A surface crowded with arginine and lysine poses a problem of charge and solvation: its flexible side chains are comfortable in water, and a partner must compensate for any water it displaces. The site considered here, on the regulatory protein RecX from Peptococcaceae, mixes such residues with acidic ones, a leucine and two tryptophans.

Target sequence: MPGQLEKAKHYALNLLSYRRRSEEEVRNRLRKAEFEAVVIEETMGFLKEYNYINDRDFAGSWVNDRLALKPVGRRRLRWELQQKGVARDIIEQAVNIIDENDEYNMALQLVRKKFSTDINCTSTKIASFLQRRGFSAGVIITICNNIHGKGL

Starting minibinder: SGRSREELISEFDDALDELLELLGTDEDDEVEDMAYIAARAAAAIERGNDFSRDALEVAIRFVERALRRARDNPPFRRALERLLEILREFLRQA

Computed backbone of the complex, before any changes:
């Protein structure tokens, strides 16, 4: 039925009017709306052709927006983009804008904010906190070593 | 209340982190979109250290709006309810 393709295109364009979305996000919404697989793939082709979706742009925007809300480590950013179905090479391109020194400085700032008044603060508490926020193991080890030697 | 301001700030930071951990995990993008707006309002309070009555009331309105959309989404509902309780406690102390 020719109306199904038109309905799927309008449905997808409405989703995209609210925010950027990954290709997989749009596919999942079309599947949940019970569009036939052929209609979904034709809709995705239209969206890509006219640049309504672009996972490289999505991933870059996600990283920037997420860090502007509240800092997290590169492991968490990778995980979030994986849940959005972004391909591994695109994830790495987006996340690698943040180098290890940037990640270290973000982690140190968070630790100082969280633990500066905690006189019973231990390396284990700090490591657990940073691990939950998805900071890399190298960053966590470096912070814990520096705090052990110097304090906060 | 028995909670100090320092305890409330710590609880607020944790509640905001919990809500942000749910972003990207759910297929219901309407709930996620509303939760994202609420998280932005709450993050602005924390980042600006602005726990004024006006800022708190704005954040509360966004959280309440998100809760109306999250009624059938238990993880988002629980995270938003926790954040709402903390914001209301700040308002009560203001």
């Amino acid at each position: 039925m020719p109306g199904q393709l038109e309905k799927a295109k309008h449905y997808a364009l409405n989703l995209l009017s609210y925010r950027r979305r990954s290709e997989e996000e749009v596919r999942n919404r079309l599947r949940k709306a019970e569009f036939e697989a052929v209609v979904i793939e034709e809709t995705m082709g239209f969206l890509k052709e006219y640049n309504y979706i672009n996972d490289r742009d999505f991933a870059g925007s996600w990283v920037n927006d997420r860090l502007a809300l509240k800092p997290v480590g590169r492991r968490r950013l990778r995980w979030e983009l994986q849940q959005k179905g972004v391909a591994r090479d695109i994830i790495e391109q987006a996340v690698n804008i943040i180098d290890e020194n940037d990640e270290y400085n973000m982690a140190l700032q968070l630790v100082r904010k969280k633990f500066s008044t905690d006189i019973n603060c231990t390396s284990t508490k700090i490591a657990s906190f940073l691990q939950r926020r998805g900071f890399s193991a190298g960053v966590i080890i470096t912070i814990c070593n520096n705090i052990h030697g110097k304090g906060l | 209340s028995g909670r100090s301001r320092e305890e409330l700030i710590s609880e607020f930071d944790d509640a905001l982190d919990e809500l942000l951990e749910l972003l990207g995990t759910d297929e219901d993008d309407e709930v996620e979109d509303m939760a994202y707006i609420a998280a932005r309002a709450a993050a602005a309070i924390e980042r600006g250290n602005d726990f004024s009555r006006d800022a708190l009331e704005v954040a509360i309105r966004f959280v309440e709006r998100a809760l109306r959309r999250a009624r059938d989404n238990p993880p988002f509902r629980r995270a938003l309810e926790r954040l709402l309780e903390i914001l209301r406690e700040f308002l009560r102390q203001a």

All structures and binding outcomes described here are computed predictions, not experimental measurements.

At the start, acidic residues on the binder's first two helices pair with target lysines and arginines. Binder Leu20, Tyr36, Arg40 and Ala43 gather around target Leu69, while Thr25, in the connecting loop, rests on target Trp79. Each variant mutates the baseline, the best binder so far.

## Variant 1: positions 29 and 76

Provided p.Asp29Glu and p.Phe76Trp are present, the binder's hold on the target is predicted to tighten. In helix 2, the longer Glu29 keeps the salt bridge to target Arg29, loses the one to Arg21 and approaches the target's like-charged Glu25. Position 76, in helix 4, makes no lasting target contact before or after, while binder Leu23 gains packing against target Arg66. These mixed changes do not reveal which mutation helps. Both enter the baseline.

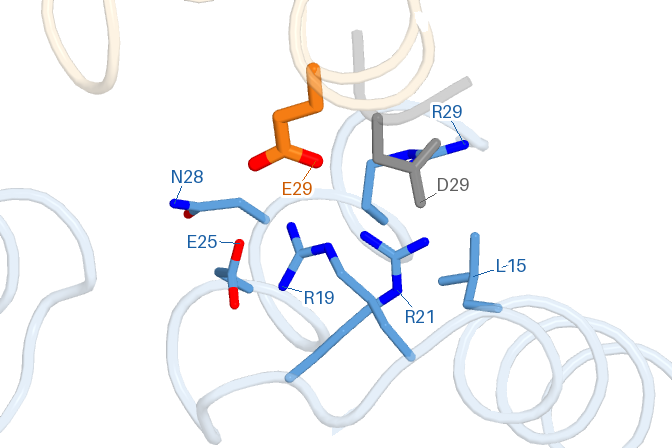
The p.Asp29Glu site with target Arg21, Glu25 and Arg29, showing the old side chain in gray, the new in orange and target residues in blue. The close-ups each come from a single predicted structure, whose polar contacts are dashed; the text follows the consensus of the predictions, so the two can differ.

## Variant 2: position 10

Within the binder, p.Ser10Lys leaves predicted affinity about the same. Ser10 in helix 1 only grazes target Lys114, and lysine merely brushes Lys114 and Thr117, probably too lightly for its charge to matter. Serine stays.

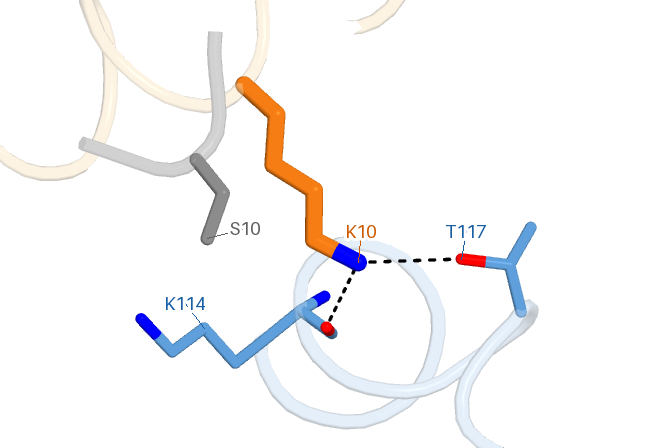
The p.Ser10Lys site with target Lys114 and Thr117.

## Variant 3: positions 24 and 43

The binder is changed by p.Gly24Phe and p.Ala43Ile, and what follows is a severe impairment of modelled binding. Loop residue Gly24 skims target Trp79 and Gln83, whereas phenylalanine presses against Trp62, Arg66, Leu69 and Glu80. Binder Ile43 meets target Leu69 more fully than alanine does. However, the binder shifts, and its Leu20 and Glu21 lose their backbone hydrogen bonds to target Arg76. Added bulk seems to spoil the fit, and neither mutation is kept.

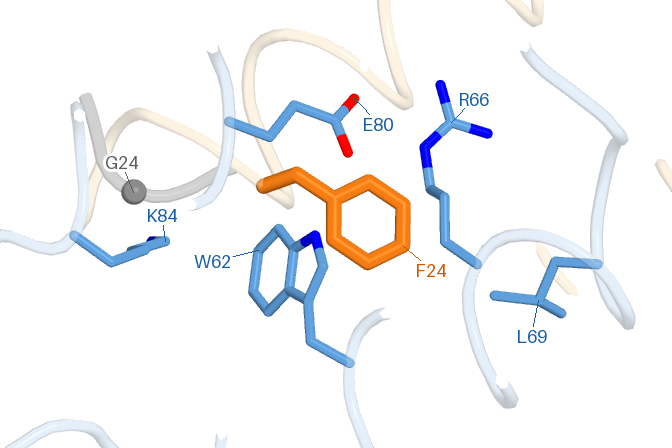
The p.Gly24Phe site with target Trp62, Arg66, Leu69 and Glu80, the old binder overlaid on the new pose.

## Variant 4: positions 29 and 46

What p.Glu29Pro with p.Glu46Arg does to predicted binding, relative to the baseline, is reduce it. Pro29 still touches target Arg29 but cannot form a salt bridge. Charge reversal at position 46, further along helix 2, removes bridges to target Lys70 and Lys113. Lost ion pairs at either position could explain the decline, and the baseline stands.

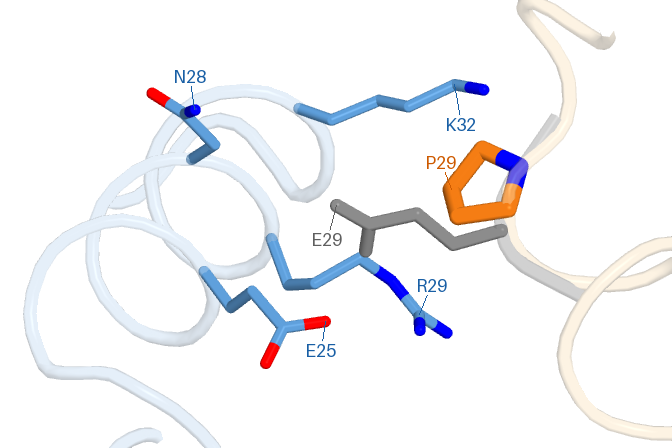
The p.Glu29Pro site with target Glu25 and Arg29.

## Variant 5: positions 21 and 40

After p.Glu21Asp and p.Arg40Tyr, the binder is expected to bind more loosely. The backbone of residue 21, in helix 1, still bonds to target Arg76, and Tyr40 lies against target Leu69 as arginine does. The contacts do not explain the loss. Both mutations are dropped.

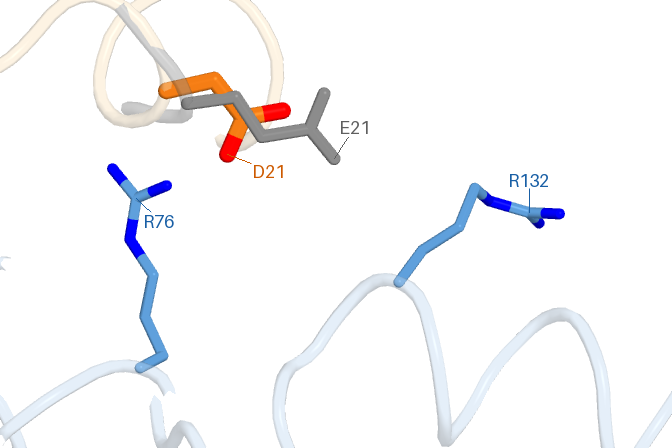
The p.Glu21Asp site with target Arg76 and Arg132.

## Variant 6: positions 16 and 21

Adding p.Leu16Glu and p.Glu21Trp should, by computation, make binding far weaker. In helix 1, Glu16 retains leucine's packing against target Lys70 and adds a salt bridge. Binder Trp21 keeps the backbone bond to target Arg76 and leans on Arg76 and Arg132. These apparent gains leave the result unexplained, although desolvating a new carboxylate may be costly. The baseline is unchanged.

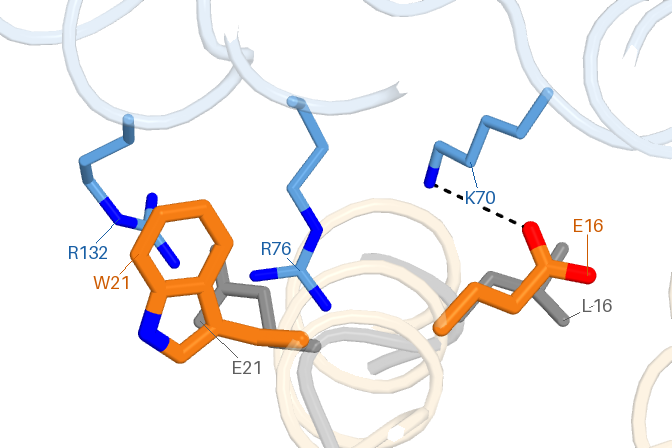
The p.Glu21Trp and p.Leu16Glu sites with target Lys70, Arg76 and Arg132.

## Variant 7: positions 13 and 24

With p.Asp13Ser and p.Gly24Leu present, the binder's predicted hold loosens greatly. Residue 13 trades its salt bridge to target Lys70 for hydrogen bonds, and Leu24 presses on target Trp62, Trp79 and Glu80. The binder again shifts, gaining salt bridges elsewhere but losing two backbone bonds to target Arg76. The resemblance to variant 3 suggests there is little room at position 24. Neither mutation is retained.

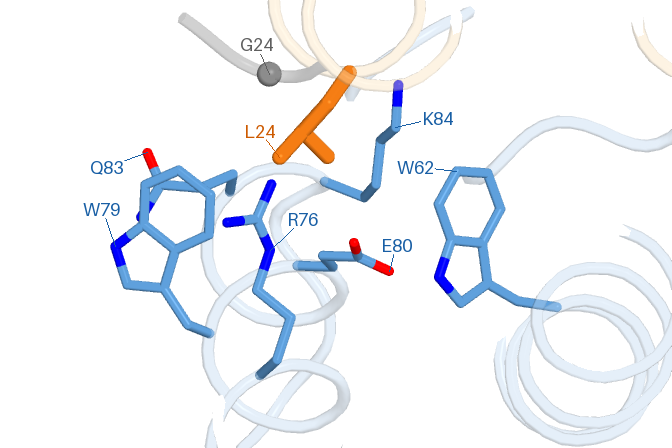
The p.Gly24Leu site with target Trp62, Arg76, Trp79 and Glu80.

## Variant 8: positions 21 and 51

Together, p.Glu21Asp and p.Phe51Tyr scarcely alter the binder's computed affinity. Asp21 keeps the backbone bond to target Arg76 and adds salt bridges to Arg132 and Arg133, without evident benefit. Loop residue 51 has no stable target contact in either form. The baseline stays, and suspicion for variant 5 moves toward p.Arg40Tyr.

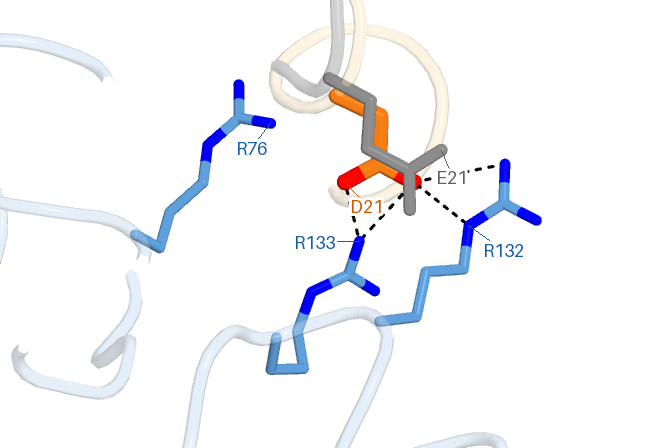
The p.Glu21Asp site with target Arg76, Arg132 and Arg133.

## Variant 9: position 37

The binder is changed by p.Ile37Pro, and the predicted consequence is enhanced binding. Neither residue at this helix 2 position steadily contacts RecX. Elsewhere, binder Asp13 and Glu32 gain salt bridges to target Lys114 and Arg19, respectively, while binder Leu16, Leu20 and Leu23 each lose a contact. Proline often bends or disrupts a helix, so it may act indirectly by repositioning the binding face. The mutation joins the baseline.

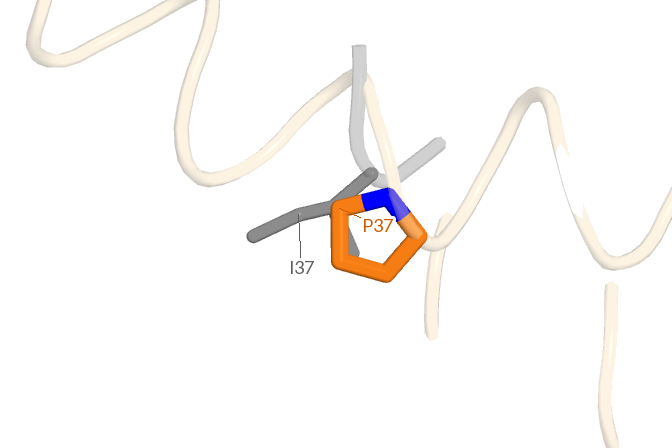
The p.Ile37Pro site, with no target residue near enough to draw.

## Variant 10: positions 13 and 46

What p.Asp13Ser with p.Glu46Asp does to modelled binding is essentially nothing. Residue 13 exchanges salt bridges to target Lys70 and Lys114 for a hydrogen bond to Lys70. Residue 46 moves its bridge from target Lys70 to Lys113 and adds a backbone bond there. Gains and losses may cancel, and neither mutation is adopted.

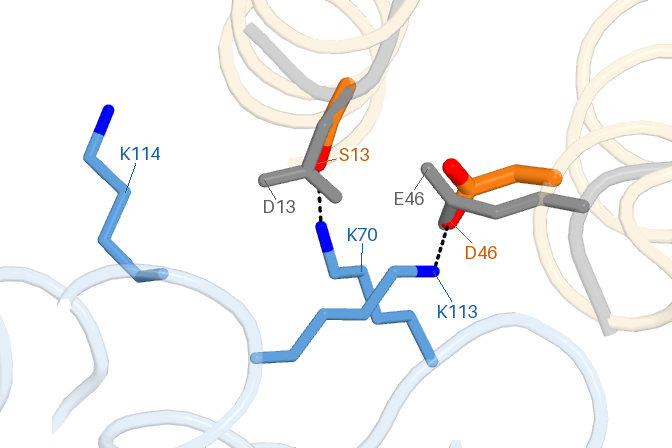
The p.Glu46Asp and p.Asp13Ser sites with target Lys70, Lys113 and Lys114.

## Variant 11: position 21

After p.Glu21Asp alone, the binder is predicted to bind much as before. The shorter side chain loses the salt bridge that Glu21 now makes to target Arg132, but the backbone bond to Arg76 survives. That bridge therefore appears dispensable. Glutamate remains in the baseline.

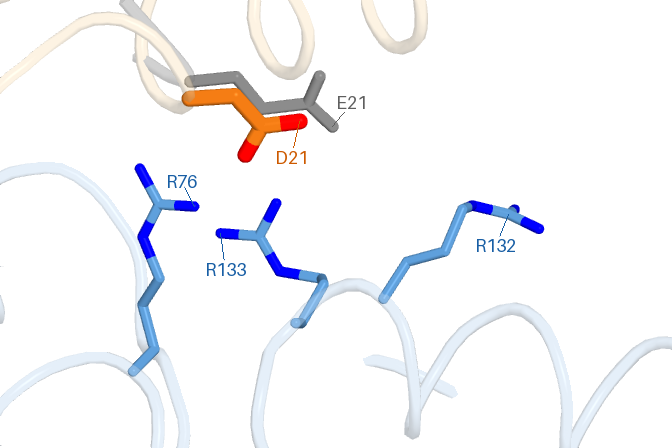
The p.Glu21Asp site alongside target Arg76, Arg132 and Arg133.

## Variant 12: positions 32 and 39

Adding p.Glu32Tyr and p.Ala39Pro is expected to make binding weaker. Tyr32 rests against target Arg19 but forfeits glutamate's bridges to Arg19 and Lys84. Pro39 loses alanine's faint contact with target Leu69, and binder Thr25 and Tyr36 come away from target Trp79 and Trp62. Lost charge pairing, a second proline in helix 2, or both may be responsible. The pair is discarded.

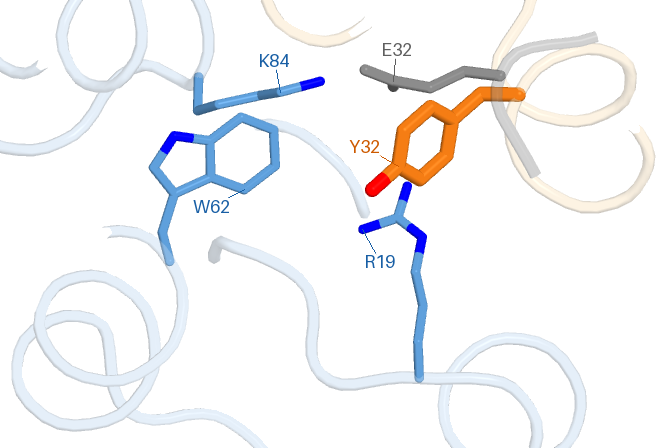
The p.Glu32Tyr site with target Arg19, Trp62 and Lys84.

## Variant 13: position 82

Provided p.Arg82Trp is present, the binder's modelled grip stays about the same. This helix 4 position forms no persistent target contact with either side chain, which plausibly explains its indifference. Arginine is retained.

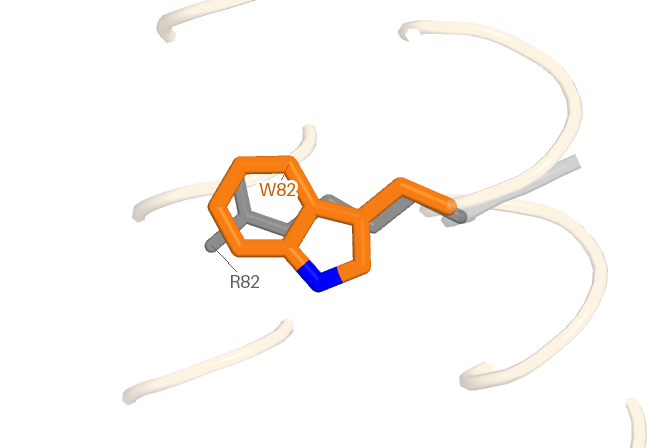
The p.Arg82Trp site, with no target residue close enough to show.

## Variant 14: positions 47 and 65

Within the binder, p.Arg47Gln and p.Arg65Ile make little difference to predicted affinity. Gln47 preserves arginine's hydrogen bond to the backbone of target Ala68 and adds one to that of Leu69, so this contact apparently needs no positive charge. Residue 65, in helix 3, remains outside the interface. Neither mutation is carried forward.

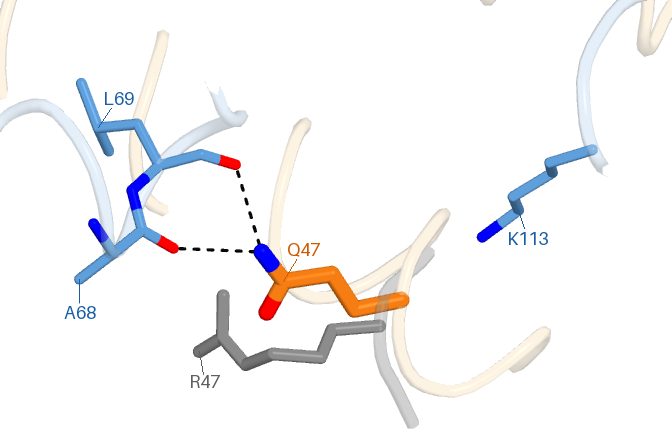
The p.Arg47Gln site with target Ala68, Leu69 and Lys113.

## Variant 15: positions 21 and 24

The binder is changed by p.Glu21Thr and p.Gly24Asn, and a large impairment of computed binding follows. Thr21 hydrogen-bonds to target Arg76, but its backbone no longer does, and the bridge to Arg132 disappears. Unlike glycine, Asn24 packs against target Trp62 and Glu80 and bonds to Glu80 and Lys84. Its neighbours Leu23 and Thr25 release target Arg76 and Trp79, respectively, suggesting a disturbed loop. Both mutations are rejected.

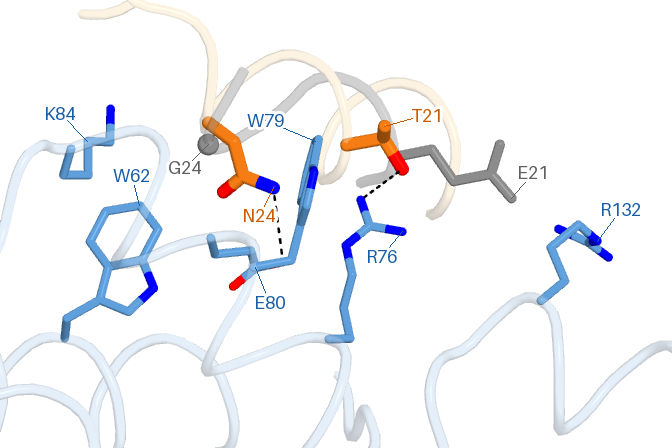
The p.Gly24Asn and p.Glu21Thr sites with target Trp62, Arg76, Glu80, Lys84 and Arg132.

## The resulting design

The best design is variant 9, carrying p.Asp29Glu, p.Ile37Pro and p.Phe76Trp. Its predicted binding is far better than that of the starting design, and its interface is modelled with confidence.

Final sequence: SGRSREELISEFDDALDELLELLGTDEDEEVEDMAYPAARAAAAIERGNDFSRDALEVAIRFVERALRRARDNPPWRRALERLLEILREFLRQA

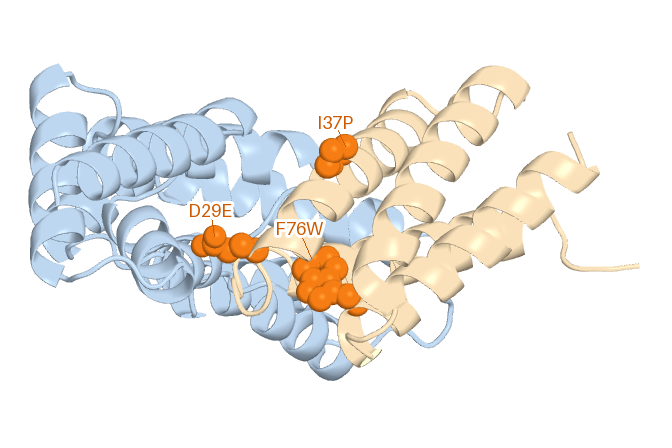
The whole final complex, with the target pale blue, the binder pale orange and side chains that differ from the start as orange spheres.

The predictions favor an acidic binding face around a small nonpolar patch. On helix 1, Asp13, Asp14 and Asp17 meet target Lys70, Lys114 and Arg133. On helix 2, carboxylates at 29, 30, 32 and 33 engage target Arg19, Arg21, Arg29 and Lys84, while binder Glu46 reaches Lys70. Binder Leu20, Tyr36, Arg40 and Ala43 supply the packing surface for target Leu69. Either acid serves at position 21, and arginine or glutamine at 47. Proline is favored at 37, apparently indirectly.

The predictions also favor glycine at 24, with the nearby backbone bonded to target Arg76 and binder Thr25 against target Trp79. Every variant replacing that glycine fares far worse, although each carries a second mutation. With the same caveat, they argue against removing the acids at 29, 32 or 46, or placing tyrosine at 40. Above all, they disfavor extra contacts gained at the expense of the loop's fit.